# Side-chain swaps in a minibinder for a DUF2812 domain-containing protein

The target is a DUF2812 domain-containing protein.

Target sequence: MIKFLSYRKWRQLFNHYMRQNWETDSTDNHFGTIYFSVDSNEELGDTYVALDVGTEVYVEEFDSMNDMERFYKNKADYVPGLQVTIFDY

Starting binder sequence: METLNLTGEVNIPGEEGVRVFTEELEIELDEENKKAVVLNVEILGIDIVSAEVRATSRDRLRVLLIKEDGEEVFIVVRLPLDEEIFEQLKRATV

Here is the predicted structure of the unmutated complex.
């Protein structure tokens, strides 16, 4: 499942799972949820970010929404049960 | 004490966005104290006073940064770790 968060909430969630992972070498029980966000900068434009949390914490960065969706759509096709869903806050 | 030089993609989620850059990290392994730290911390930020490293997978490092004011910041460094380096890092931090 994919959820779209504000960047502030995405960053808070990143720090939460990184600390949990740092302390326990794991995270909370997750069901393959991937968190999308976009960070908008007036000079640099938009940066699209993904937080993939399992037993490890993965961060990915993309130049566009399409690139991010293609990456995780291919990962979803490779790992059965993972869904791509754009979700508003 | 041993020192590793590892090149990786540093990902720093900050208040103004994610900074991404590739850099060589000089990592000192202290097996006696079960700690691995970045020696060249200045590449991670001017206000960074220490950076502790852990490896739990073959494709990334987890880094805990401590700022001058005591604030803790987590970052990720993406890089391939060969088996010997990975086990060396694990032995030094577990």
């Amino acid at each position: 499942m994919i959820k779209f968060l504000s960047y502030r909430k995405w960053r808070q969630l990143f720090n939460h799972y990184m600390r949990q992972n740092w302390e326990t070498d794991s995270t909370d029980n997750h069901f393959g949820t991937i968190y999308f966000s976009v960070d908008s900068n007036e000079e640099l434009g938009d940066t699209y970010v993904a937080l993939d949390v399992g037993t490890e914490v993965y961060v990915e960065e993309f130049d566009s929404m399409n690139d991010m969706e293609r990456f995780y759509k291919n990962k979803a096709d490779y790992v059965p049960g993972l869904q791509v869903t754009i979700f508003d806050y | 004490m041993e020192t590793l030089n590892l090149t990786g993609e540093v990902n720093i989620p900050g208040e103004e966005g994610v900074r991404v850059f590739t850099e060589e990290l000089e990592i000192e392994l202290d097996e006696e104290n079960k700690k691995a730290v970045v020696l060249n911390v200045e590449i991670l930020g001017i206000d960074i006073v220490s950076a502790e490293v852990r490896a739990t997978s073959r494709d990334r490092l987890r880094v805990l940064l401590i700022k001058e004011d005591g604030e803790e910041v987590f970052i990720v460094v993406r890089l391939p770790l060969d088996e010997e380096i990975f086990e060396q890092l694990k032995r030094a931090t577990v």

All structures and outcomes here are computed predictions, and none has been tested by experiment.

## E to L at position 15, R to P at position 54

This mutant is predicted to bind worse than the starting binder, the current lead. Binder E15 only grazes the target, but R54 lies against target W22 and hydrogen-bonds to its backbone. Proline cannot donate that bond and suits strands poorly, making it the likelier culprit.

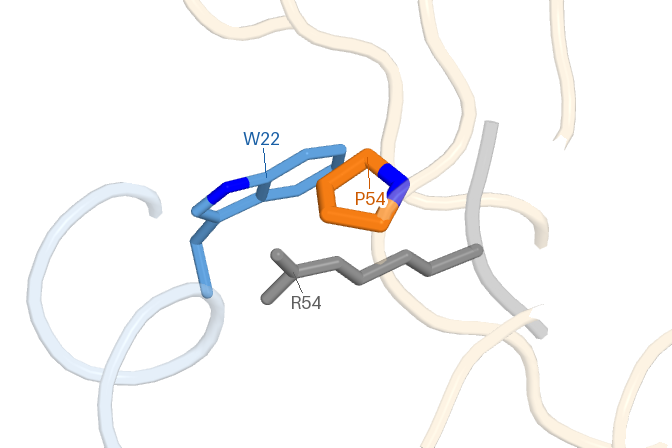
R to P at position 54, overlaid on the lead's pose near target W22, with the old side chain gray, the new one orange and target residues blue. Only one of the repeated predictions is pictured each time, with dashes for its possible hydrogen bonds; the text goes by what most predictions agree on, which may be fewer bonds.

## V to D at position 76

Predicted affinity falls with this single swap. Binder V76 rests on target F14 and M18, and aspartate would probably have to shed water there without gaining a partner for its charge.

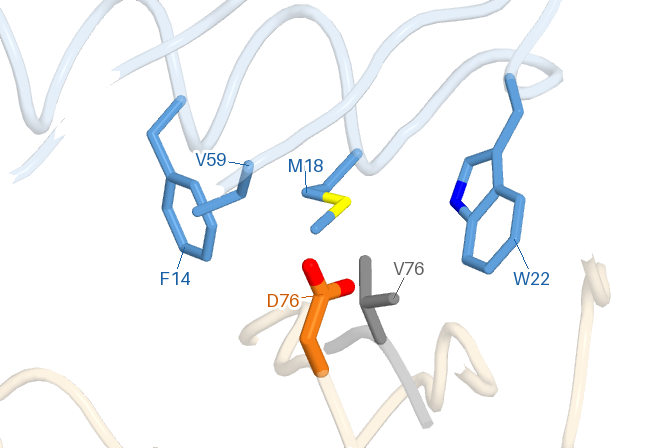
V to D at position 76, with target F14, M18, W22 and V59.

## P to R at position 13, R to F at position 60

Together these swaps are expected to reduce affinity. In the lead, binder P13 touches target F14, and binder R60 meets target Y58. Arginine may be too polar beside F14, but the mutant cannot be placed reliably enough to tell.

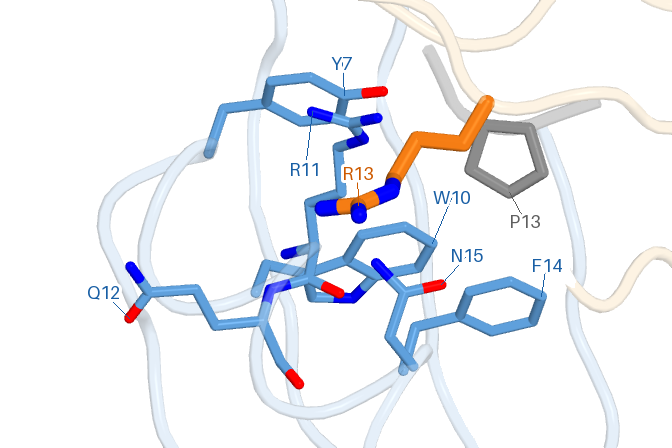
P to R at position 13, overlaid on the lead's pose near target W10, R11 and F14.

## L to V at position 64, V to R at position 76

The pair is predicted to destabilize the complex. Valine may fall short of target W22, which binder L64 reaches, while arginine brings bulk and charge toward target F14 and M18. Either could be responsible.

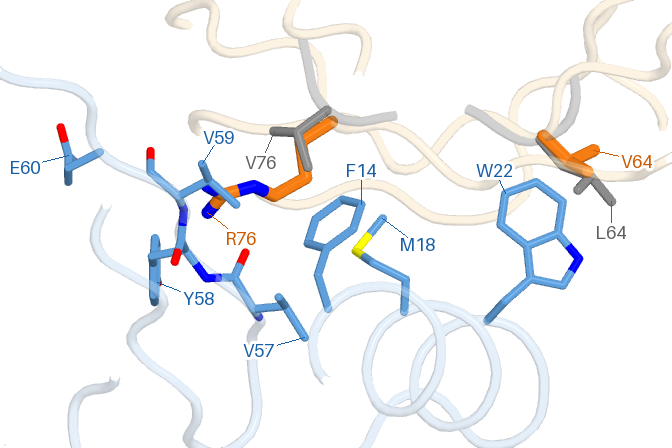
L to V at position 64 and V to R at position 76, overlaid near target F14, M18 and W22.

## L to R at position 64, F to T at position 74

Predicted affinity decreases. Binder L64 and F74 both contact target W22 from neighboring strands, and F74 also covers target M18 and R19. Two polar replacements presumably break up this nonpolar surface.

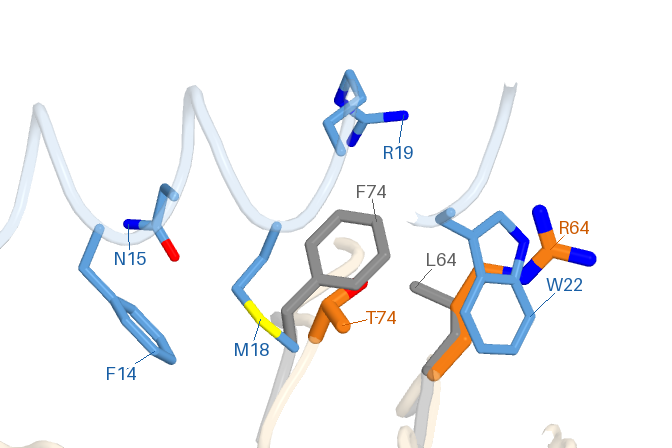
L to R at position 64 and F to T at position 74, overlaid near target M18, R19 and W22.

## R to W at position 54

With tryptophan here, the mutant is predicted to bind worse. No dependable pose emerges, but a rigid ring may be unable to copy arginine, which both lies along target W22 and reaches its backbone.

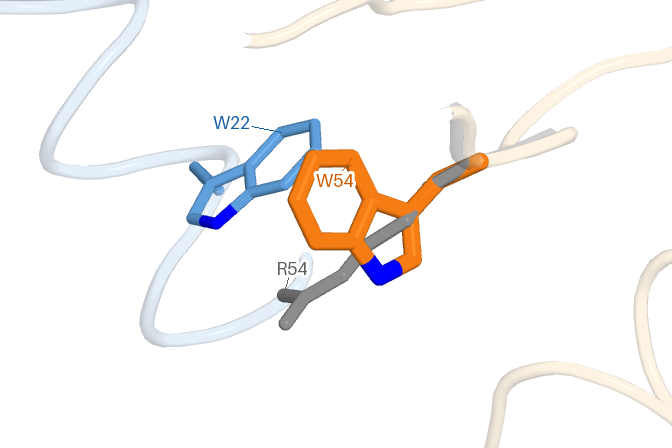
R to W at position 54, overlaid on the lead's pose beside target W22.

## R to M at position 60, L to F at position 64

These swaps are expected to reduce affinity. Methionine removes a charge beside target Y58, and phenylalanine may crowd target W22 where leucine fits. Their separate effects are unknown.

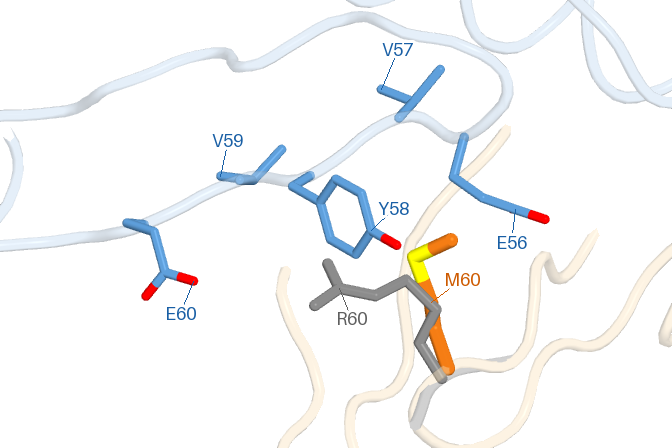
R to M at position 60, overlaid near target Y58, V59 and E60.

## S to N at position 57, R to K at position 62

Predicted affinity falls, although both swaps are conservative. Binder S57 only brushes target E56, whereas binder R62 contacts target M18, N21 and W22 and hydrogen-bonds to N21. Lysine keeps the charge but may lack the geometry for that bond.

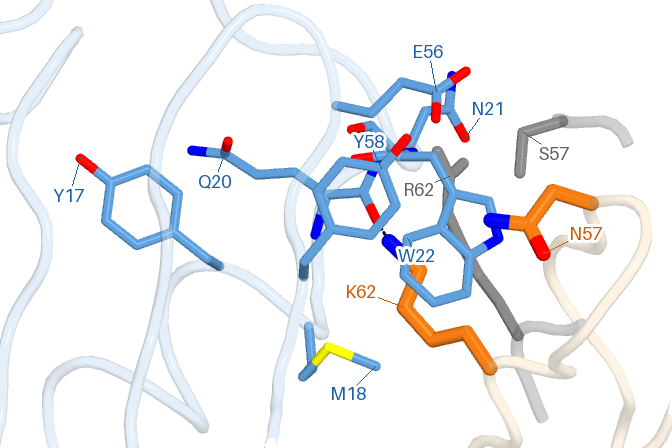
S to N at position 57 and R to K at position 62, with target M18, N21, W22 and E56.

## E to L at position 52, V to W at position 63

This combination is predicted to destabilize the complex, so the starting binder remains the current lead. Binder E52 sits against target W22, which binder V63 scarcely reaches. A bulky tryptophan might disturb the binder's own sheet, but the contacts do not settle the cause.

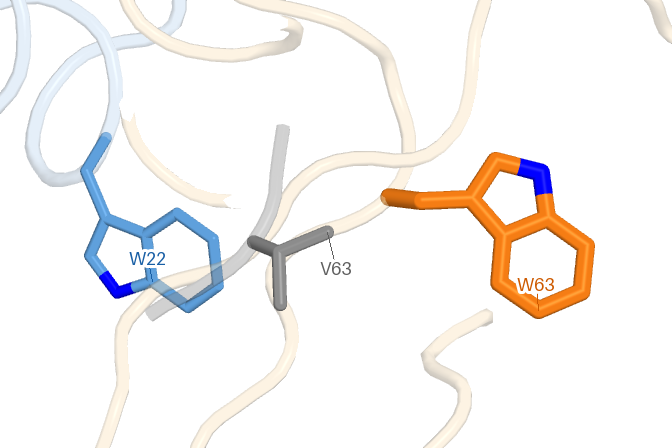
V to W at position 63, overlaid on the lead's pose beside target W22.

## R to Q at position 62

Predicted affinity rises, and this mutant becomes the current lead. Glutamine keeps the contacts with target M18 and W22 and the hydrogen bond to target N21, suggesting that a positive charge is dispensable here. Elsewhere, binder F74 gains contact with target F14 and binder V76 with target V59, while binder V18 leaves target Y7. The benefit may come from this resettling.

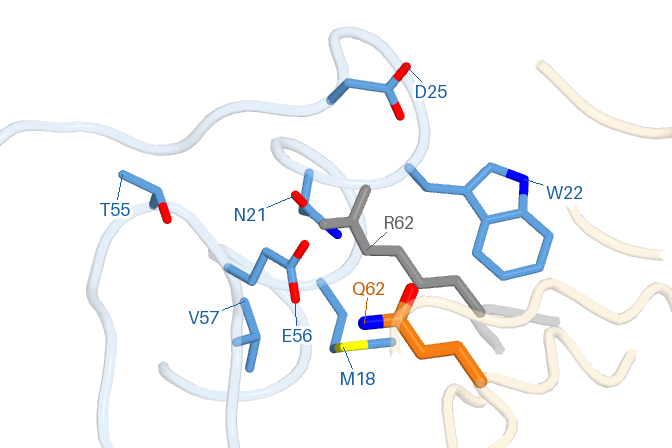
R to Q at position 62, with target M18, N21 and W22.

## P to F at position 13, V to E at position 76

The mutant is predicted to bind better, and both swaps carry forward. Binder P13 has no steady contact in the outgoing lead, whereas F13 nestles among target W10, F14, V49 and V59, a nonpolar cluster well suited to an aromatic ring. Binder V18 regains target Y7 and adds a backbone hydrogen bond to target D39.

Binder E76, however, gives up valine's packing and only skims target V57 and V59, and binder E9 approaches the like-charged target E61. Since the earlier mutants with a charge at position 76 fare worse, the new ring plausibly outweighs a cost there, though neither swap is tested alone.

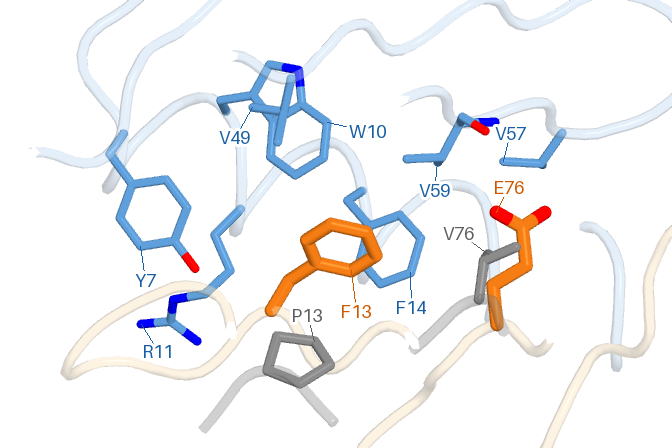
P to F at position 13 and V to E at position 76, with target W10, F14, V49, V57 and V59.

## Q to R at position 62, V to E at position 73

Predicted affinity increases, making this the current lead. Binder V73 has no lasting target contact, but E73 forms a salt bridge with target R11. The restored binder R62 keeps target M18 and N21, loses W22 and adds a hydrogen bond to the backbone of target V57. Because glutamine is preferred in the earlier setting, the gain may come from the salt bridge, or arginine may fit the altered interface better.

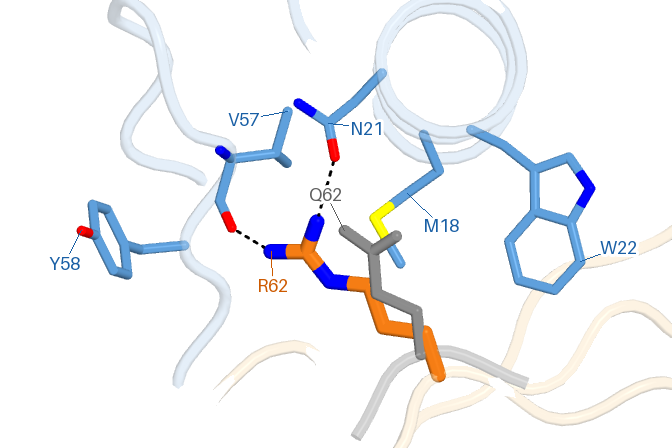
Q to R at position 62, with target M18, N21, W22 and V57.

## N to H at position 11, E to L at position 72

These swaps are expected to enhance affinity greatly, and both join the current lead. Where binder N11 hardly reaches target E61, H11 rests against it and forms a hydrogen bond. Binder L72 loses glutamate's salt bridge to target R19 but stays in contact, probably along arginine's hydrocarbon stem.

The hydrogen bond from binder R62 to target N21 also disappears, as does the salt bridge from binder R78 to target E60. Close fit apparently outweighs these polar links, although neither swap can be credited alone.

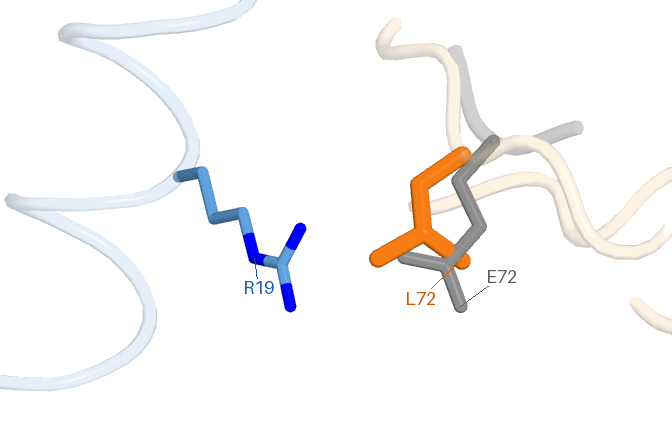
E to L at position 72, beside target R19.

## R to Y at position 60, F to Y at position 74

Predicted affinity falls sharply, and the lead is unchanged. By now binder R60 forms a salt bridge with target E60, which tyrosine cannot replace, and hydrogen-bonds to the backbone of target V59. Binder F74 sits among target F14, M18, R19 and W22, where an added hydroxyl may find neither room nor a partner. With the mutant's pose uncertain, both explanations are tentative.

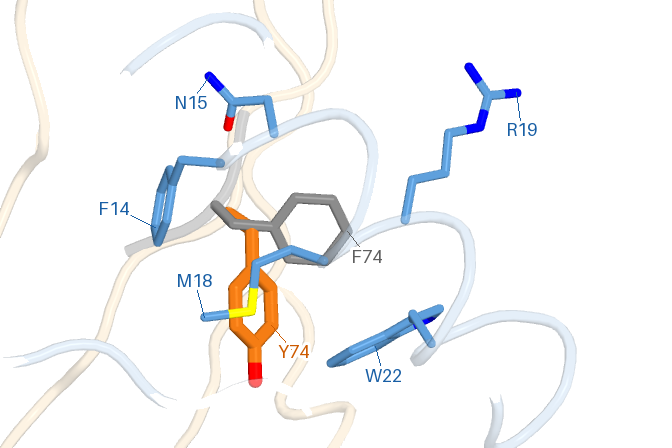
F to Y at position 74, overlaid near target F14, M18, R19 and W22.

## R to L at position 54

This mutant is predicted to bind far worse and is set aside. The binder adopts a different pose, with L54 against target Q12, L13 and H16 and a backbone hydrogen bond to target H30. Taken with the proline and tryptophan mutants, this suggests that arginine's hold on target W22 helps orient the binder.

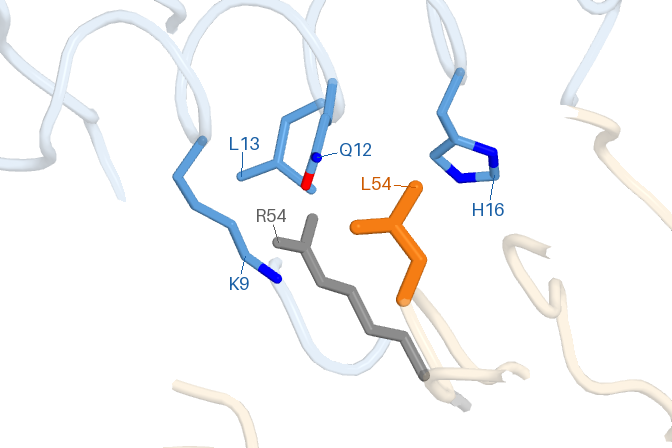
R to L at position 54, with the old binder overlaid on the new pose near target Q12, L13 and H16.

## G to Y at position 14, F to I at position 74

Predicted affinity is essentially unchanged, so the current lead stays. Binder Y14 keeps glycine's backbone hydrogen bond to target Y7 and adds one to target R11. Binder I74 retains target M18, R19 and W22 but loses F14 and a backbone hydrogen bond to target N15, while binder R62 regains its bond to target N21. Gains and losses may cancel.

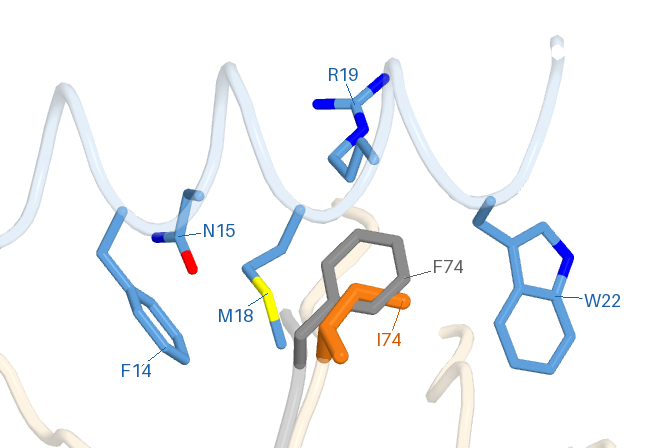
F to I at position 74, with target F14, N15, M18, R19 and W22.

## What the target wants from a binder

The best design is the mutant that introduces H11 and L72, which also carries F13, E73 and E76. It is predicted to bind far better than the starting binder, and its interface is modelled with confidence.

Final binder sequence: METLNLTGEVHIFGEEGVRVFTEELEIELDEENKKAVVLNVEILGIDIVSAEVRATSRDRLRVLLIKEDGELEFIEVRLPLDEEIFEQLKRATV

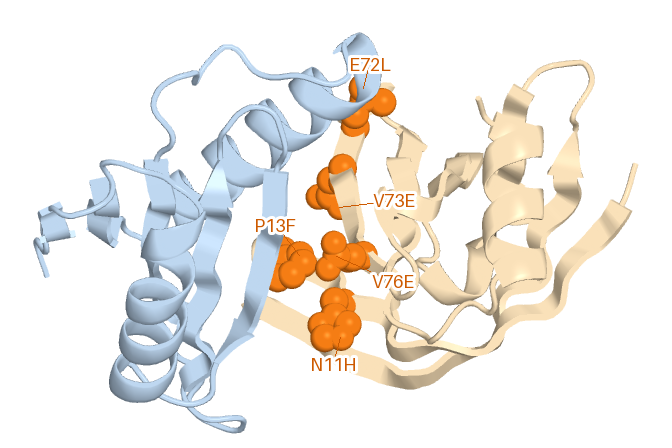
The whole final complex, with the target pale blue, the binder pale orange and side chains that differ from the start as orange spheres.

The predictions favor nonpolar cover for two adjoining target patches. An aromatic ring at binder position 13 fits target W10, F14, V49 and V59, while binder L64, L72 and F74 together cover target M18, R19 and W22. Isoleucine appears tolerable at position 74, at least alongside binder Y14.

Around these patches, they favor polar side chains with specific partners: binder R54 with the backbone of target W22, binder R60 with target E60, binder H11 with target E61, and binder E73 with target R11. Binder position 62 accepts arginine or glutamine, depending on its surroundings.

They argue most directly against tryptophan or leucine at binder position 54 and aspartate at position 76, each tested alone. Glutamate at position 76 may simply be tolerated. Paired swaps also caution, less firmly, against replacing binder R60 or L64, or placing a hydroxyl-bearing side chain at position 74.